Engineer: An isoleucine sits on a strand of our target, where the binder's first strand and first helix both meet it. The target is a bacterial PurE domain-containing protein, with this sequence: MEVVIAGAGGAAHLPGMISALTSVPVIGVPIETKTLKGLDSLLSIVQMPAGIPVPTVAIGKPGAINAALAAISILGNKYPEIEKKLENFRIKQTKSIKKIPINEQ

The starting design is an 80-residue minibinder: DGKRRIRVIFLMPKDDVAGREQLMAIITTKFRVLGLKRLEEVLAAIEADAKILETPNALYTYDDNDIATVTVTSSPEDNN

Computed backbone of the complex, before any changes:
Amino acid sequence: MEVVIAGAGGAAHLPGMISALTSVPVIGVPIETKTLKGLDSLLSIVQMPAGIPVPTVAIGKPGAINAALAAISILGNKYPEIEKKLENFRIKQTKSIKKIPINEQ
Amino acid sequence: DGKRRIRVIFLMPKDDVAGREQLMAIITTKFRVLGLKRLEEVLAAIEADAKILETPNALYTYDDNDIATVTVTSSPEDNN
């Protein structure tokens, strides 16, 4: 099973067109634009015709990072070795976060 | 075979640096999670708008339709 990450800038409909042509999951990444900061990109991806869903992440770099993680998570459902690598990554990320005291103001 | 690939397809507006940075973030995240090597070569090719780059872990192409395609192999043992 393949996973596709497809970006769209402005009113580009590429992620939706790919999703319509394949049963492979397509993750849409709205590309940040100068004029509308990516809102036009986001709307062009999420407003697909009925029956063509494109899971979509946040605009910008954080969304792009999460798209990669989501794609790896999907592959991990089929491939235990990939699932282990993703789990190890998440464990390392969690251990790098300092504890926040509950009663601190 | 049992290999699966993540394909990244960008339709970038003219002069859009943000799309390139987001592609590089996607590639960086995948390489680091999967422990793949030669990340810097792939990022440099993307930054330079190279037409094609092949590494053990990635095939990067940029075709005549202004669509950048990156295919990343999920096998970590291809790190020669």

How do they fit together?

Analyst: Every structure and every change in binding here is a prediction, not a measurement. That isoleucine is target Ile5. The binder's first strand pairs with the backbone of target Val3, Ile5 and Gly7, while its first helix lies across the target's helices, from Lys61 to Phe89. Each trial is made from the best design so far and compared with it.

Engineer: What do T29S, V33A and S74N do in the first trial?

Analyst: They give a predicted loss. Binder Thr29 rested against target Ile65, Ala68 and Leu69, binder Val33 against target Ile72, Leu86 and Phe89, and binder Ser74 only grazed target Ile82. The variant cannot be placed reliably. Trimming the helix side chains probably leaves this hydrophobic surface less well covered, though no single substitution can be blamed.

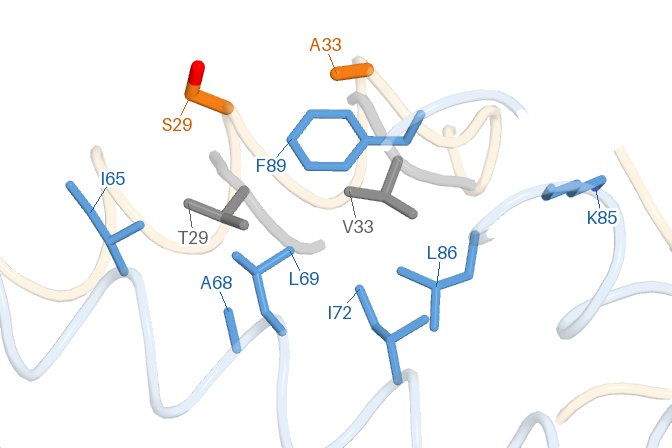
V33A and T29S near target Leu69, Ile72, Leu86 and Phe89, with old side chains gray, new ones orange and target residues blue. In every panel, a dashed line is a polar contact in that particular model; the discussion ignores those that don't recur across predictions.

Engineer: How about R7D, M12V and Q22E?

Analyst: A loss is predicted, with no dependable binding arrangement. Binder Arg7 formed a salt bridge with target Glu2, binder Met12 brushed target Ile31, and binder Gln22 hydrogen-bonded to the backbone of target Pro30 and Glu32. Both new acids would sit near target glutamates, and glutamate lacks glutamine's amide donor. Either effect could contribute. The starting design stays.

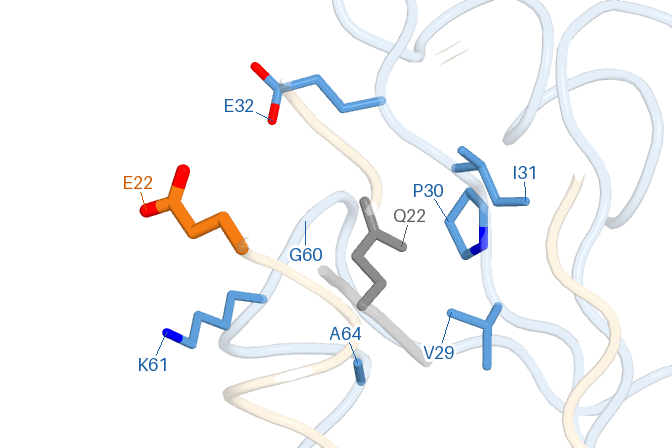
Q22E, with the variant laid onto the earlier pose, near target Pro30, Glu32, Gly60 and Ala64.

Engineer: And T71I?

Analyst: That brings a predicted gain and is carried forward. Binder position 71, on the fourth strand, has no steady target contact with either side chain. Elsewhere, binder Arg4 and Arg5 gain backbone hydrogen bonds to target Met1 and Glu2, while binder Ile9 loses touch with target Leu14 and Ile18. The effect may run through the binder's own fold, but the contacts don't explain it.

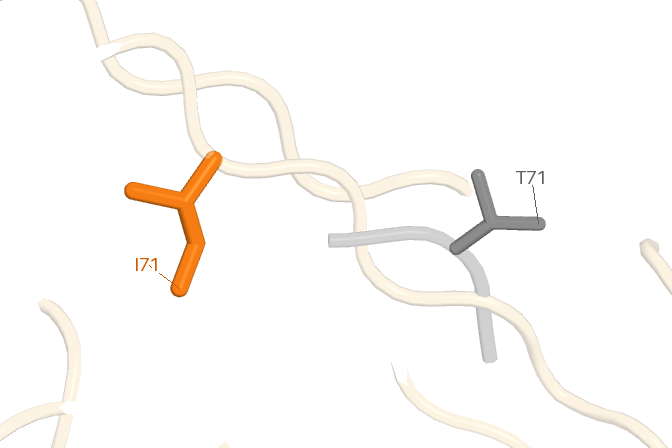
T71I, with the old binder laid onto the new pose and no target residue close enough to draw.

Engineer: What happens with I26G?

Analyst: The predicted loss is large. Binder Ile26 reached from the first helix to target Ile5, Val29 and Ala64, and with glycine the complex becomes uncertain. Glycine removes that hydrophobic side chain and tends to destabilize helices, so both packing and fold may suffer.

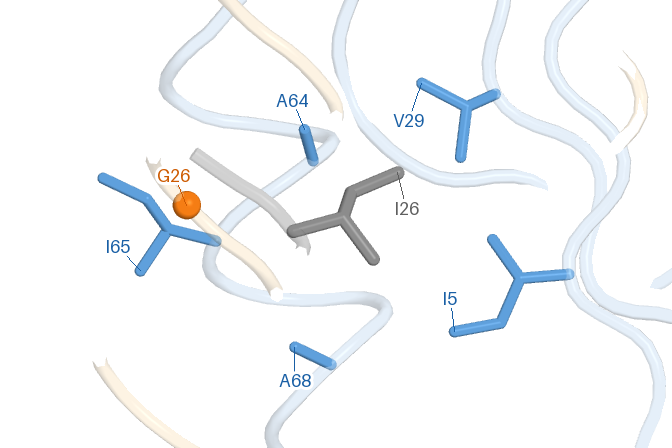
I26G among target Ile5, Val29, Ala64, Ile65 and Ala68.

Engineer: What about F10Q, on the first strand?

Analyst: It comes out as a predicted loss. Binder Phe10 lay against target Gly7, Val29 and Ile31. Glutamine touches target Ile5 instead, and the binder shifts: its Arg4 and Arg5 lose backbone pairing, and its Ile6 pairs with target Met1. The ring may help hold the strands in register in a way a flexible polar side chain cannot.

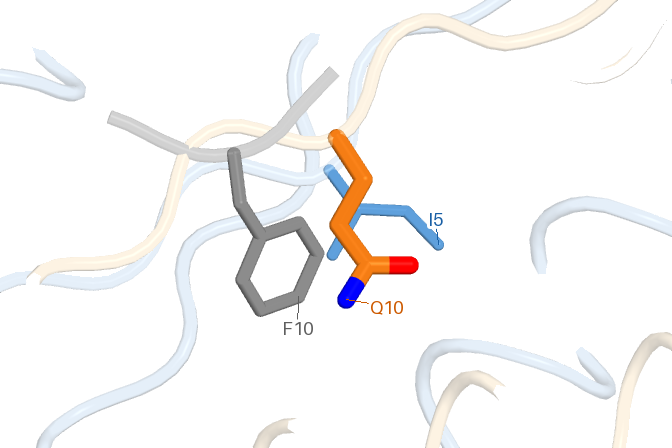
F10Q beside target Ile5, with the old binder laid onto the new pose.

Engineer: How does I26V fare?

Analyst: It yields a predicted gain, joining T71I in the best design so far. Binder Val26 keeps the contacts with target Ile5 and Ala64 and gives up the one with Val29. Given the glycine result, I infer that this spot suits a compact hydrophobic side chain, although the contacts alone don't show why valine beats isoleucine.

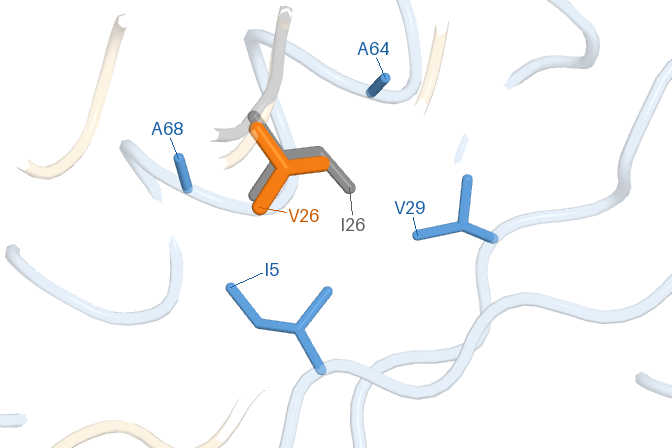
I26V among target Ile5, Val29, Ala64 and Ala68.

Engineer: What does R7A do?

Analyst: It causes a large predicted loss. Binder Ala7 keeps the backbone hydrogen bonds to target Val3 and Ile5 and adds a contact with Met1, while binder Ile6 parts from target Ile72. Arginine's charge may suit nearby target Glu2, but the starting salt bridge is absent from the best design so far, so the size of the loss is largely unexplained.

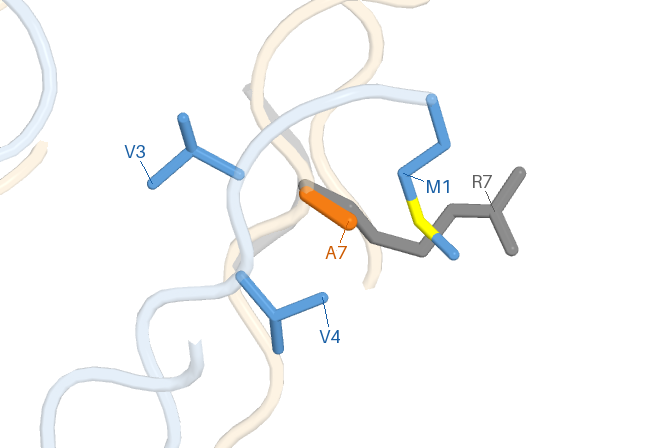
R7A beside target Met1, Val3 and Val4.

Engineer: And I9Y?

Analyst: Again the predicted loss is large. Binder Ile9 paired through its backbone with target Ile5 and Gly7, and the variant has no trustworthy placement. A bulky tyrosine may not fit beside the paired strands.

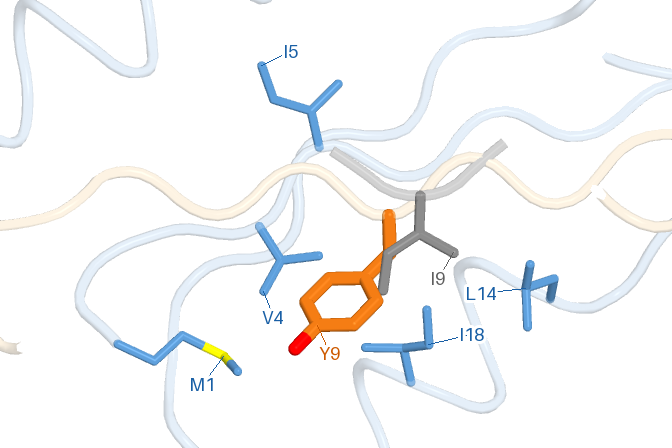
I9Y near target Val4, Ile5, Leu14 and Ile18.

Engineer: The next trial combines V26T, A48S and I71T. What is the result?

Analyst: A large predicted loss, with the docking left uncertain. Threonine puts a hydroxyl where binder Val26 met the nonpolar side chains of target Ile5 and Ala64, which may be costly. However, I71T also undoes an earlier gain, and binder Ala48, on the second helix with no steady target contact, could matter to the fold. Their shares cannot be separated.

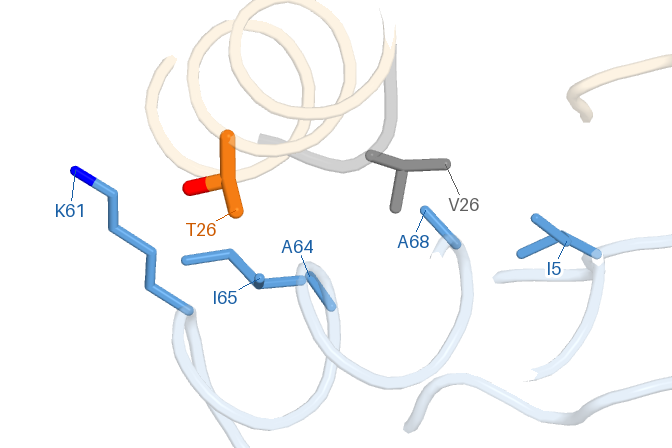
V26T, with the variant laid onto the earlier pose, near target Ile5, Ala64 and Ala68.

Engineer: What comes of V8F?

Analyst: This substitution gives a large predicted loss. Binder position 8 touches target Ile5 before and after. Around it, binder Ile6 loses target Ile72 and binder Leu11 loses target Leu14, while other contacts appear, such as binder Val26 with target Ala68. The larger ring may force its neighbors into a poorer fit.

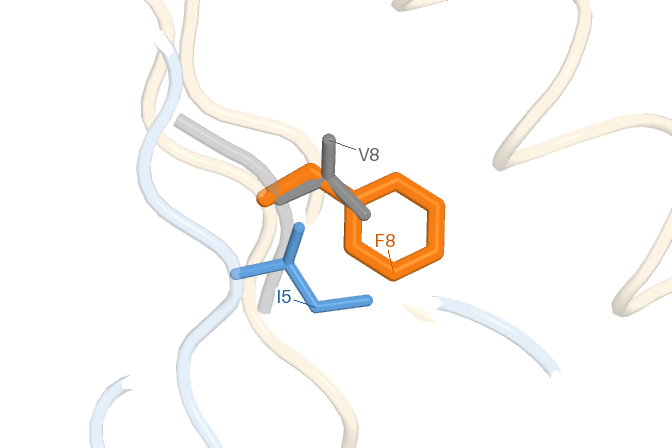
V8F against target Ile5.

Engineer: How about V8P, V26M and V33Q together?

Analyst: They bring a large predicted loss and no reliable complex. These binder valines all had nonpolar partners: Val8 met target Ile5, Val26 met target Ile5 and Ala64, and Val33 met target Ile72, Leu86 and Phe89. Proline disrupts strands, methionine needs more room and glutamine is polar, so any of them could be responsible.

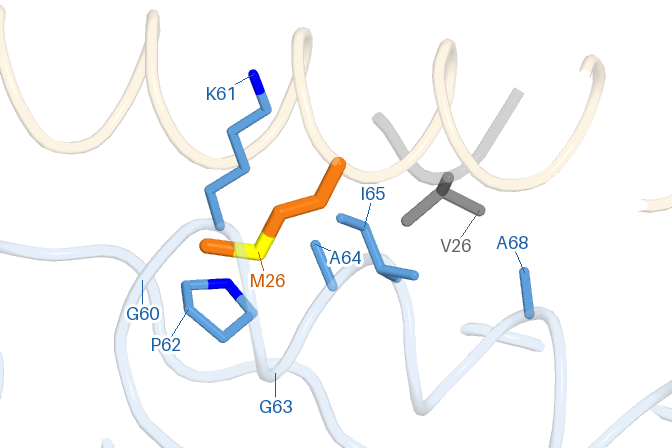
V26M, with the variant laid onto the earlier pose, near target Lys61, Ala64, Ile65 and Ala68.

Engineer: And F10A, D16V and G19F?

Analyst: The prediction is a large loss. Binder Phe10 covered target Gly7, Val29 and Ile31. Binder Asp16, in a loop, and Gly19, in the first helix, only skimmed the same area around target Ile31. Where the variant sits is unclear. Removing the ring at position 10 is a plausible cause, given F10Q, but adding one at 19 could also crowd the site.

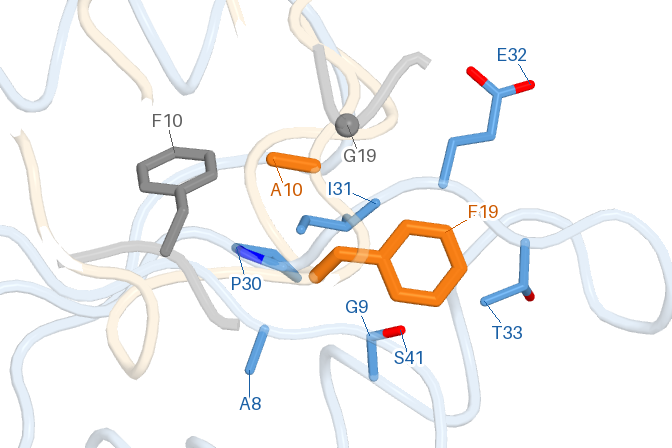
F10A and G19F, with the variant laid onto the earlier pose, near target Pro30, Ile31 and Glu32.

Engineer: What does R5A change?

Analyst: Predicted binding stays about level, and the substitution is not kept. Binder Arg5 touched target Tyr79 and formed a salt bridge with Glu81. Alanine loses both but retains the backbone hydrogen bond to target Val3, suggesting that the backbone matters more here than the side chain.

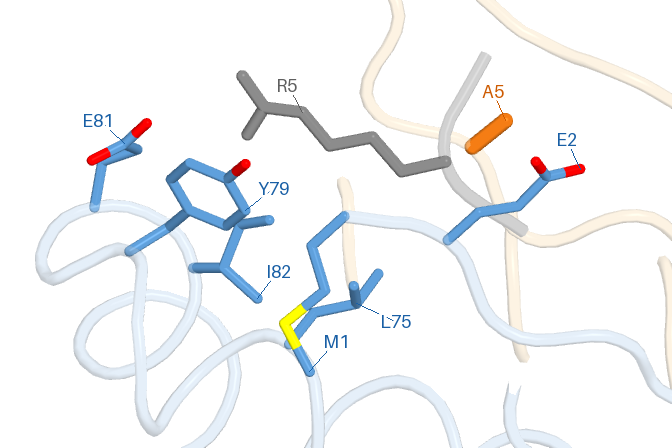
R5A near target Glu2, Tyr79 and Glu81.

Engineer: And next door, I6E?

Analyst: There the predicted loss is large. Binder Ile6 nestled among target Ile5, Ala71, Ile72 and Leu75, and the variant finds no convincing position. Burying a charge in that hydrophobic pocket probably costs too much.

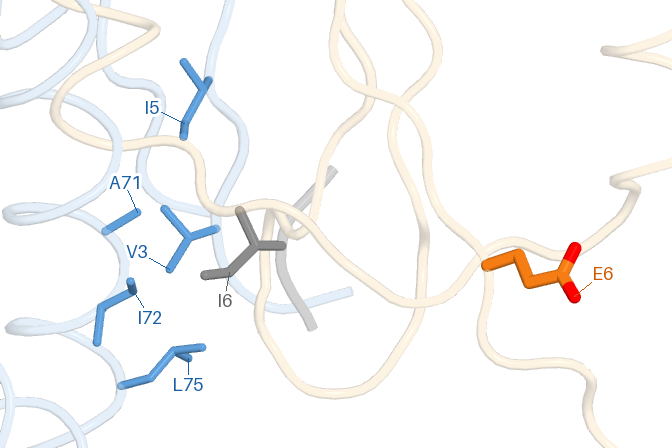
I6E, with the variant laid onto the earlier pose, among target Ile5, Ala71, Ile72 and Leu75.

Engineer: What about L11S, K30L and N79D?

Analyst: Together they give a large predicted gain, and all are carried forward. Binder Lys30, on the first helix, hardly reached target Ala68 and Ile72, whereas leucine settles against both. Binder Ser11 keeps the backbone hydrogen bond to target Gly7 and touches Ala8 in place of Leu14. Binder Asp79, at a previously uninvolved loop position, now meets target Glu81 despite their like charges, and binder Asp78 gains a backbone hydrogen bond to target Lys85. Some contacts go, including binder Val26 with target Ile5. Leucine on a nonpolar patch is an appealing explanation, but no trial isolates it.

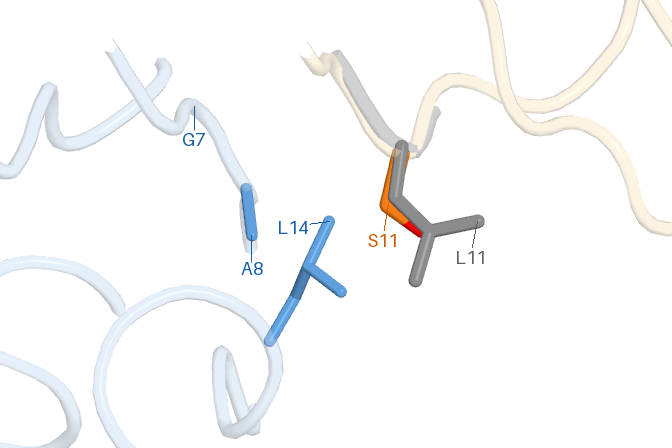
L11S near target Gly7, Ala8 and Leu14.

Engineer: How does V33L compare with that?

Analyst: It leaves predicted binding essentially unchanged, so valine stays. Binder Leu33 keeps target Ile72, Leu86 and Phe89 and adds Leu69. Meanwhile, binder Leu34 and Asp78 lose their hydrogen bonds to target Lys85, and binder Arg7 loses its packing against target Glu2. These changes may offset each other.

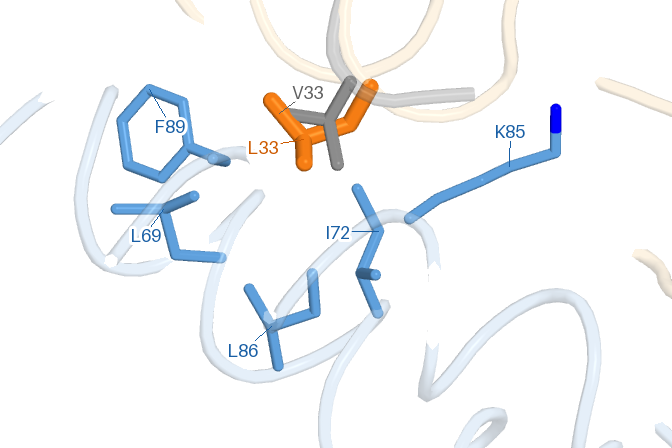
V33L among target Leu69, Ile72, Lys85, Leu86 and Phe89.

Engineer: Which design is best overall?

Analyst: The one carrying L11S, I26V, K30L, T71I and N79D. It shows a large predicted gain over the start, and its interface is modelled with confidence. Its sequence is: DGKRRIRVIFSMPKDDVAGREQLMAVITTLFRVLGLKRLEEVLAAIEADAKILETPNALYTYDDNDIATVIVTSSPEDDN

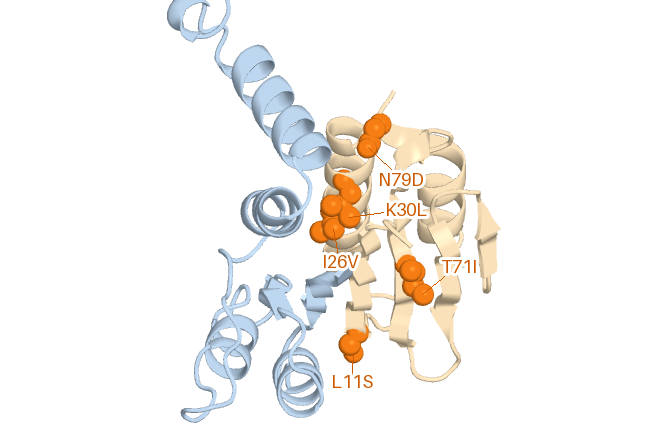
The whole final complex, with the target pale blue, the binder pale orange and side chains that differ from the start as orange spheres.

Engineer: So what does this target want from a binder?

Analyst: The predictions favor a strand that pairs with the target's backbone from Met1 to Gly7. Along it, the binder does best with hydrophobic Ile6, compact Val8, isoleucine rather than tyrosine at 9, and aromatic Phe10 against target Val29 and Ile31. Binder Arg7 is preferred near target Glu2, while position 5 tolerates alanine.

They also favor a helix with a mostly nonpolar face: small Val26 against target Ala64, and valine or leucine at 33 against target Ile72, Leu86 and Phe89. The binder's hydrogen-bonding Gln22, along with Thr29, Leu30, Ser11 and Asp79, has support only from combined substitutions, and its Ile71 appears to help indirectly. They disfavor a charge at binder position 6, large rings at 8 or 9, losing the ring at 10, alanine at 7 and glycine at 26.